Mutating a nanobody against mitochondrial glutaredoxin-2

The surface this nanobody covers on mitochondrial glutaredoxin-2 runs from the end of one helix, across a short strand and its adjoining loop, to the C-terminal helix. Every structure and effect described here comes from computer prediction, and none has been confirmed at the bench.

Target: MASPKAVEVKNLISSDKVVIFSKTYCPYCKLAKEIFDKLKENYTAIELDLRDDGEEIQGILGEITGAKTVPRVFVKGNCLGGGSDVKTLYEKGELKTLVDA

Starting nanobody: QVQLVESVGGLVQPGDSLRLSCAASGPIFGINNMAWFRQVPGKEREFVSHINILGGTKYADSVEGRFTISRDSAKRTVYLQMNTLAPEDTAAYYCAAVLIAKRGDEPYFIIRSWGQGTLVTVSS

Numbering is sequential along each chain, with no antibody scheme applied. Mutations are always in the binder, and the parent is the best design so far.

The first mutant combines A101P, Y108W and I110P in CDR3. All three original residues meet the target's C-terminal helix: A101 rests on T97 and L98, Y108 packs against and hydrogen-bonds to T97, and I110 lies on E94 and L98. Per the model, the combination probably lowers affinity sharply. No reliable pose emerges. Two prolines could distort the loop, but the blame cannot be apportioned.

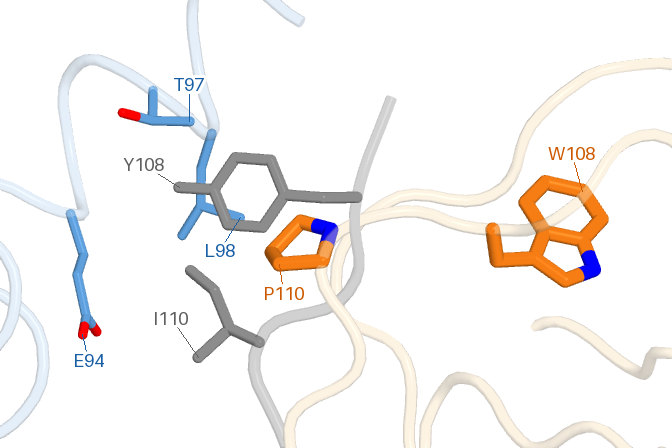
I110P and Y108W beside target E94, T97 and L98, with old side chains gray, new ones orange and target residues blue. Only one of the repeated predictions is pictured each time, with dashes for its possible hydrogen bonds; the text counts only contacts that most of the models share.

Y108F removes only the hydroxyl from the tyrosine that touches target T97. This variant is predicted to bind less avidly than the parent, and its placement is uncertain. Since the ring survives, the hydrogen bond probably matters.

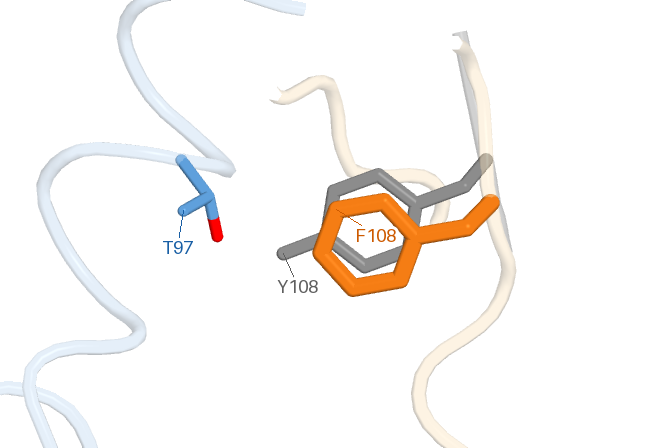
Y108F beside target T97.

Next come L54Q, K102E and Y108G. In CDR2, L54 grazes target K10 and S14. K102 makes a backbone hydrogen bond with target T97 and lies against target D100 and A101, while Y108 also holds T97. The computed call is worse, with no dependable pose. Losing the tyrosine could contribute, as could placing an acid near D100.

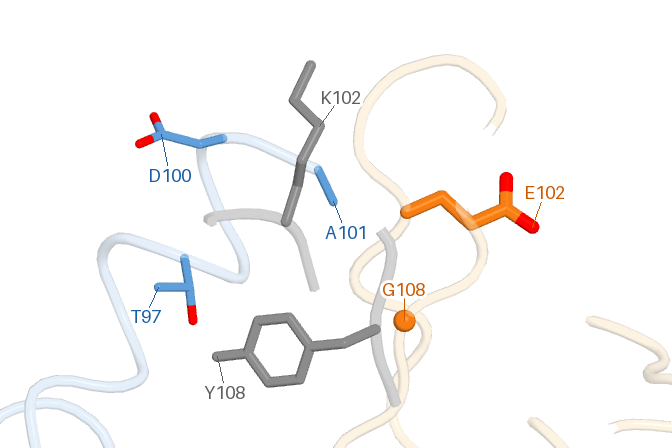
K102E and Y108G, overlaid on the parent's pose, with target T97, D100 and A101.

K102Y changes that lysine alone, beside target T97, D100 and A101. It would seem to leave predicted affinity much lower, and the complex is poorly defined. Tyrosine can make the same backbone bond, so I suspect the site prefers a flexible, positive side chain near the aspartate.

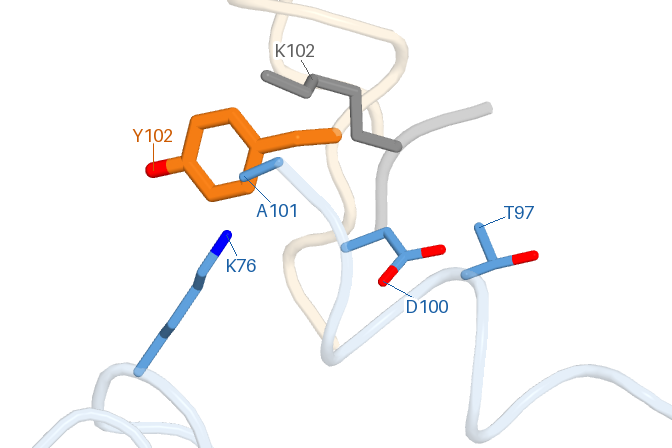
K102Y with target K76, T97, D100 and A101.

L54M replaces the leucine that brushes target K10 and S14. The modelled consequence for complex formation is essentially nil. Methionine finds no lasting contact, and the leucine apparently had little to lose.

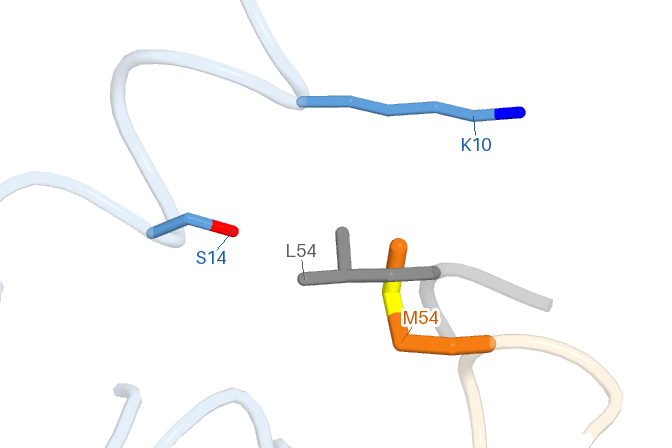
L54M near target K10 and S14.

Another mutant joins N33P, I100A and A101V. In CDR1, N33 hydrogen-bonds to the backbone of target G77; I100 bonds through its own backbone to target N78; and A101 sits on target T97 and L98. Put simply, this binder is expected to stick far less tightly. It cannot be placed with confidence. Proline removes a polar side chain and valine adds bulk, but neither is tested alone.

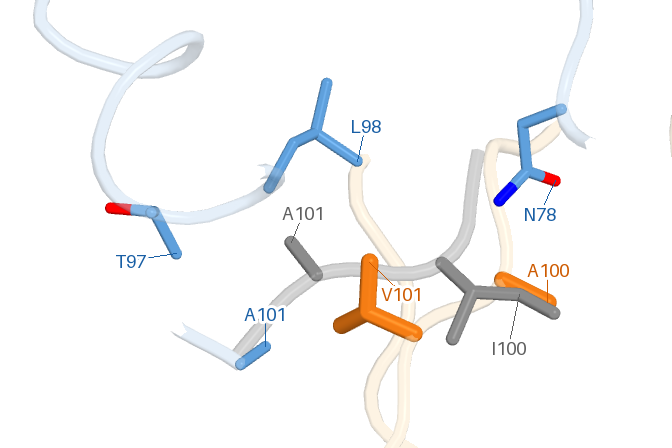
A101V and I100A with target N78, T97, L98 and A101.

N33L, I100T and Y108R alter the residues that hydrogen-bond to target G77, N78 and T97, respectively. The model suggests a large drop in affinity and offers no trustworthy pose. Leucine cannot reproduce the asparagine's bond, though the other mutations may share responsibility.

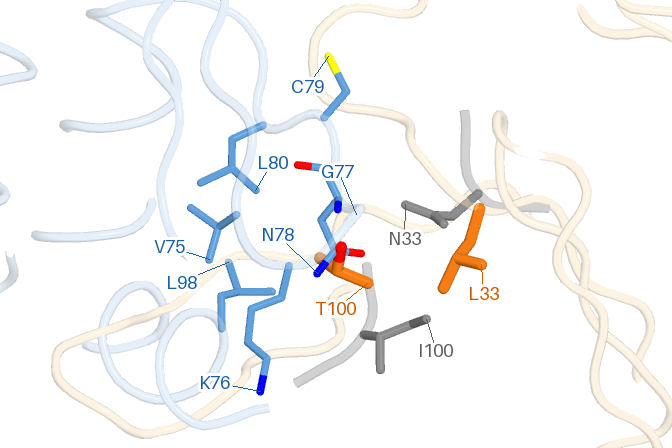
I100T and N33L, overlaid on the parent's pose, around target G77, N78 and C79.

I110R puts a charge in place of the isoleucine lying on target E94 and L98. The variant is likely, by prediction, to bind far less avidly, and its docking is unresolved. Arginine might have paired with E94, but nonpolar cover for L98 seems to count for more.

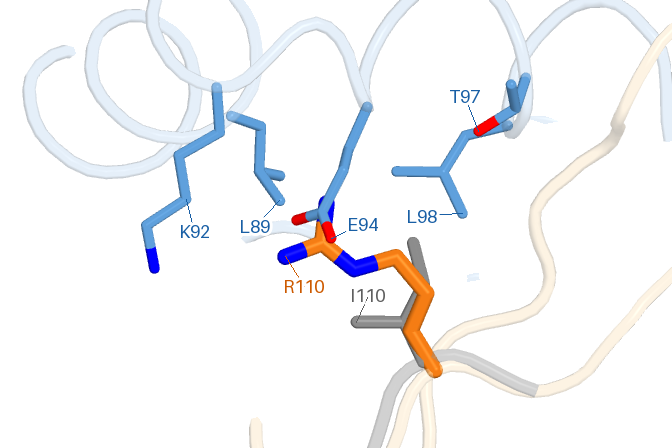
I110R, overlaid on the parent's pose, near target E94, T97 and L98.

R112Y changes a CDR3 arginine that only skims target C79, L80 and D85. The prediction comes out far worse, without a settled pose. Such light contacts hardly explain this, although attraction to D85 may play a part.

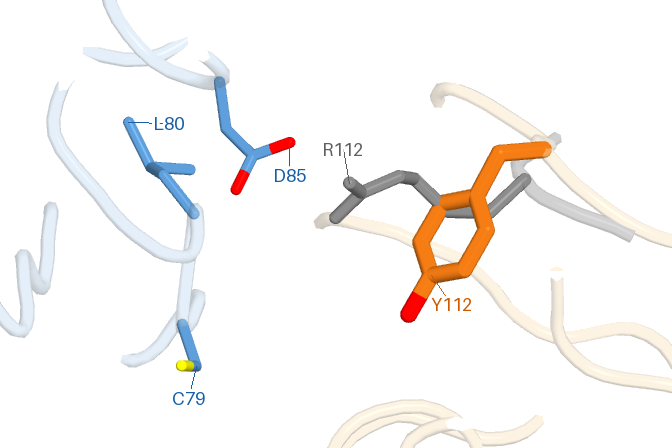
R112Y, overlaid on the parent's pose, with target C79, L80 and D85.

F29K replaces a CDR1 phenylalanine in glancing contact with target T65, G66 and D85. Predicted affinity appears to stay about where it was. The lysine just reaches target T65 and A67, which suggests a peripheral position with no need for a ring.

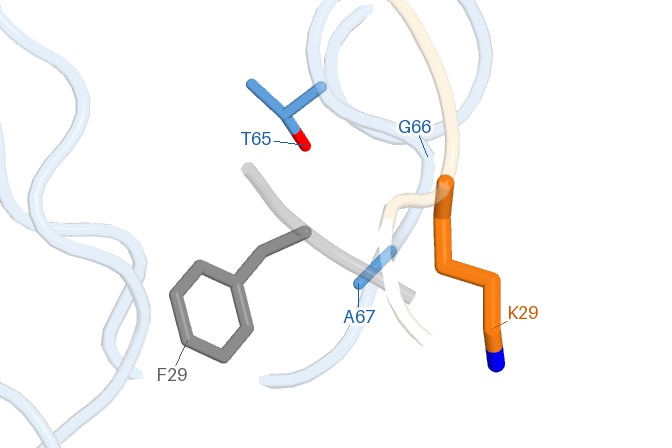
F29K near target T65, G66 and A67, with the parent overlaid on the new pose.

A101L enlarges the binder alanine resting on target T97 and L98. The computed result is a large loss, with no convincing arrangement of the complex. There may simply be too little room against the helix.

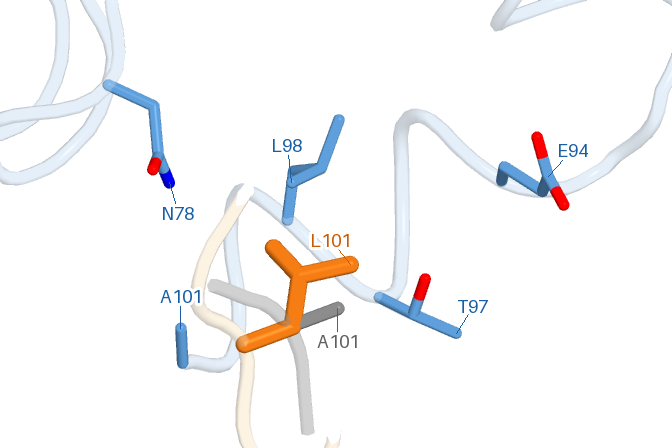
A101L, overlaid on the parent's pose, among target N78, T97 and L98.

A101S adds just a hydroxyl to the same alanine over target T97 and L98. In plain terms, the binder is predicted to hold on much less tightly, and again the pose is uncertain. With leucine and serine both faring badly, I infer that the site wants something both small and nonpolar.

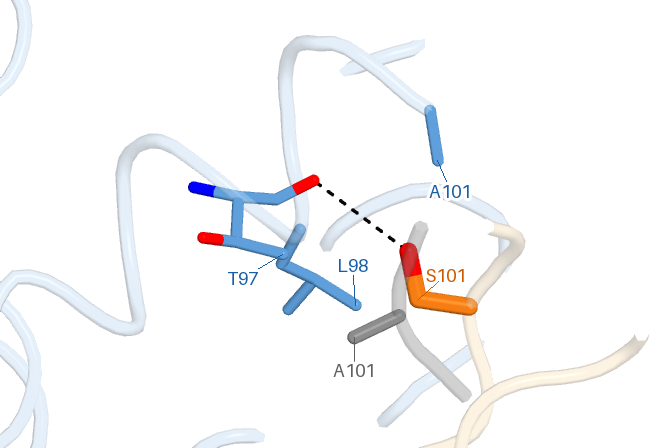
A101S with target T97, L98 and A101.

I100S changes the CDR3 residue whose backbone bonds to target N78. According to the model, it probably raises affinity, and this mutant becomes the parent. Serine keeps the same bond, so the contacts do not explain the gain. They do suggest that the isoleucine side chain was dispensable.

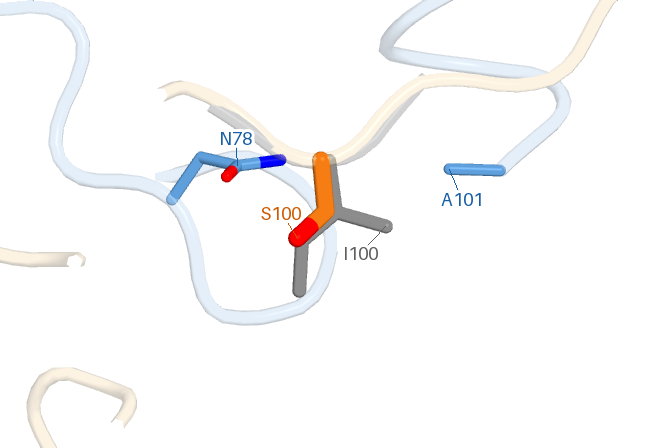
I100S beside target N78 and A101.

On that background, G30Y replaces a CDR1 glycine that shares a backbone hydrogen bond with target T65. The variant is expected to bind about as well as the parent and is not kept. The pose shifts, and tyrosine makes no stable contact. Binder I28 gains packing on target I64, while I53, L54 and L99 lose target F74, K10 and L89, respectively. The exchange may roughly balance.

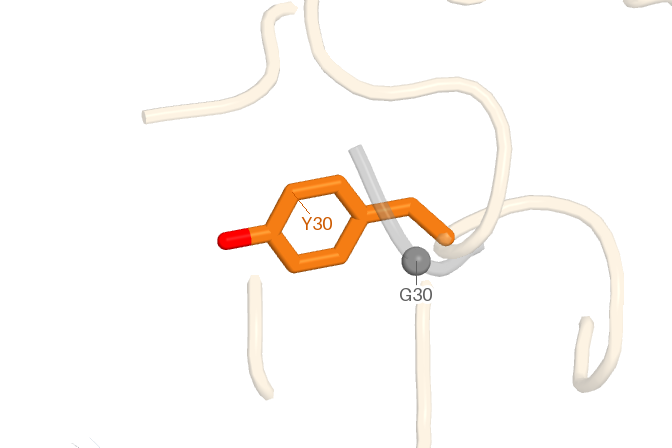
G30Y, with the parent overlaid on the new pose and no target residue near enough to draw.

G30E, I31S and L54F arrive together. In the parent, G30 bonds to the backbone of target T65, I31 has no persistent contact, and L54 packs on target K10. The computed verdict is better, and all three are carried forward. In a shifted pose, E30 only grazes target I64, but S31 hydrogen-bonds to the backbone of I64 and uses its own backbone to bond with target N78 and C79. F54 packs on target S14 and K76. Binder I53 loses target F74, and L99 loses target L80 and L89. The serine's bonds and the ring's packing are plausible sources of the gain, but no mutation is isolated.

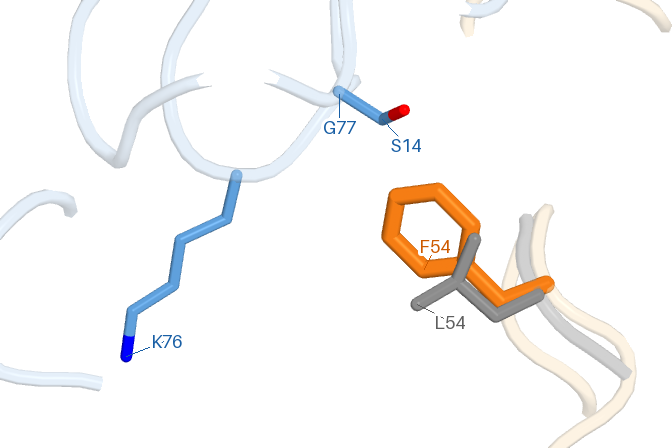
L54F with target S14, K76 and G77, the parent overlaid on the new pose.

N33T, K102S and Y108N are made on this new parent, where N33 hydrogen-bonds to target N78, K102 meets target T97 and D100, and Y108 holds T97. Together they would seem to leave modelled affinity far lower, with no credible pose. The replacements are polar but shorter and may not reach their partners; their separate effects are unknown.

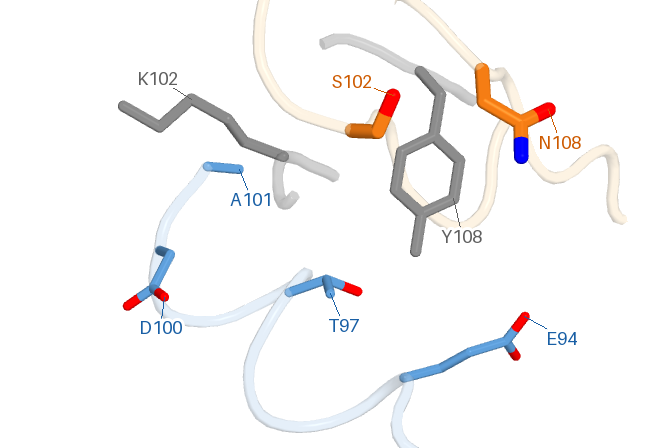
Y108N and K102S, overlaid on the parent's pose, near target E94, T97 and D100.

The best design overall carries G30E, I31S, L54F and I100S. It is predicted to bind far better than the starting nanobody, although confidence in its interface is only moderate.

Final nanobody: QVQLVESVGGLVQPGDSLRLSCAASGPIFESNNMAWFRQVPGKEREFVSHINIFGGTKYADSVEGRFTISRDSAKRTVYLQMNTLAPEDTAAYYCAAVLSAKRGDEPYFIIRSWGQGTLVTVSS

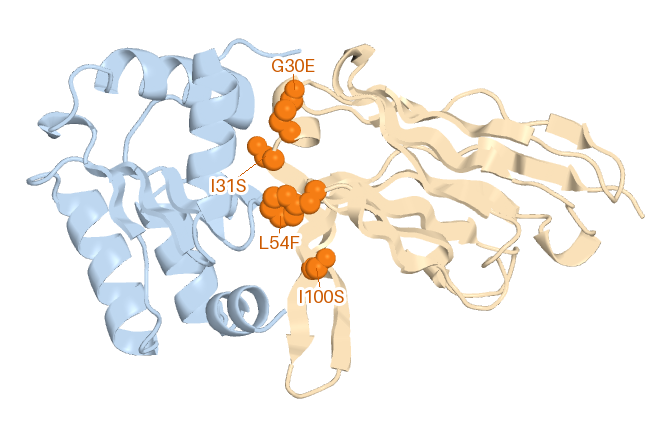
The final complex, target pale blue and binder pale orange, with side chains that differ from the start as orange spheres.

Against the target's C-terminal helix, the predictions favor a close fit: a tiny nonpolar side chain at binder position 101, hydrophobic packing from I110 on L98, the Y108 hydroxyl at T97, and K102 beside D100. Along target N78 and C79 they favor hydrogen bonding, supplied by binder S31, N33 and R112, the last now reaching the C79 backbone. Serine is preferred to isoleucine at binder position 100. F54 over target S14 and K76 belongs to the best combination, though its own contribution is unproven, and binder positions 29 and 30 look tolerant. The changes to avoid are added bulk or polarity at 101, arginine at 110, loss of the hydroxyl at 108, and tyrosine in place of the positive residues at 102 and 112.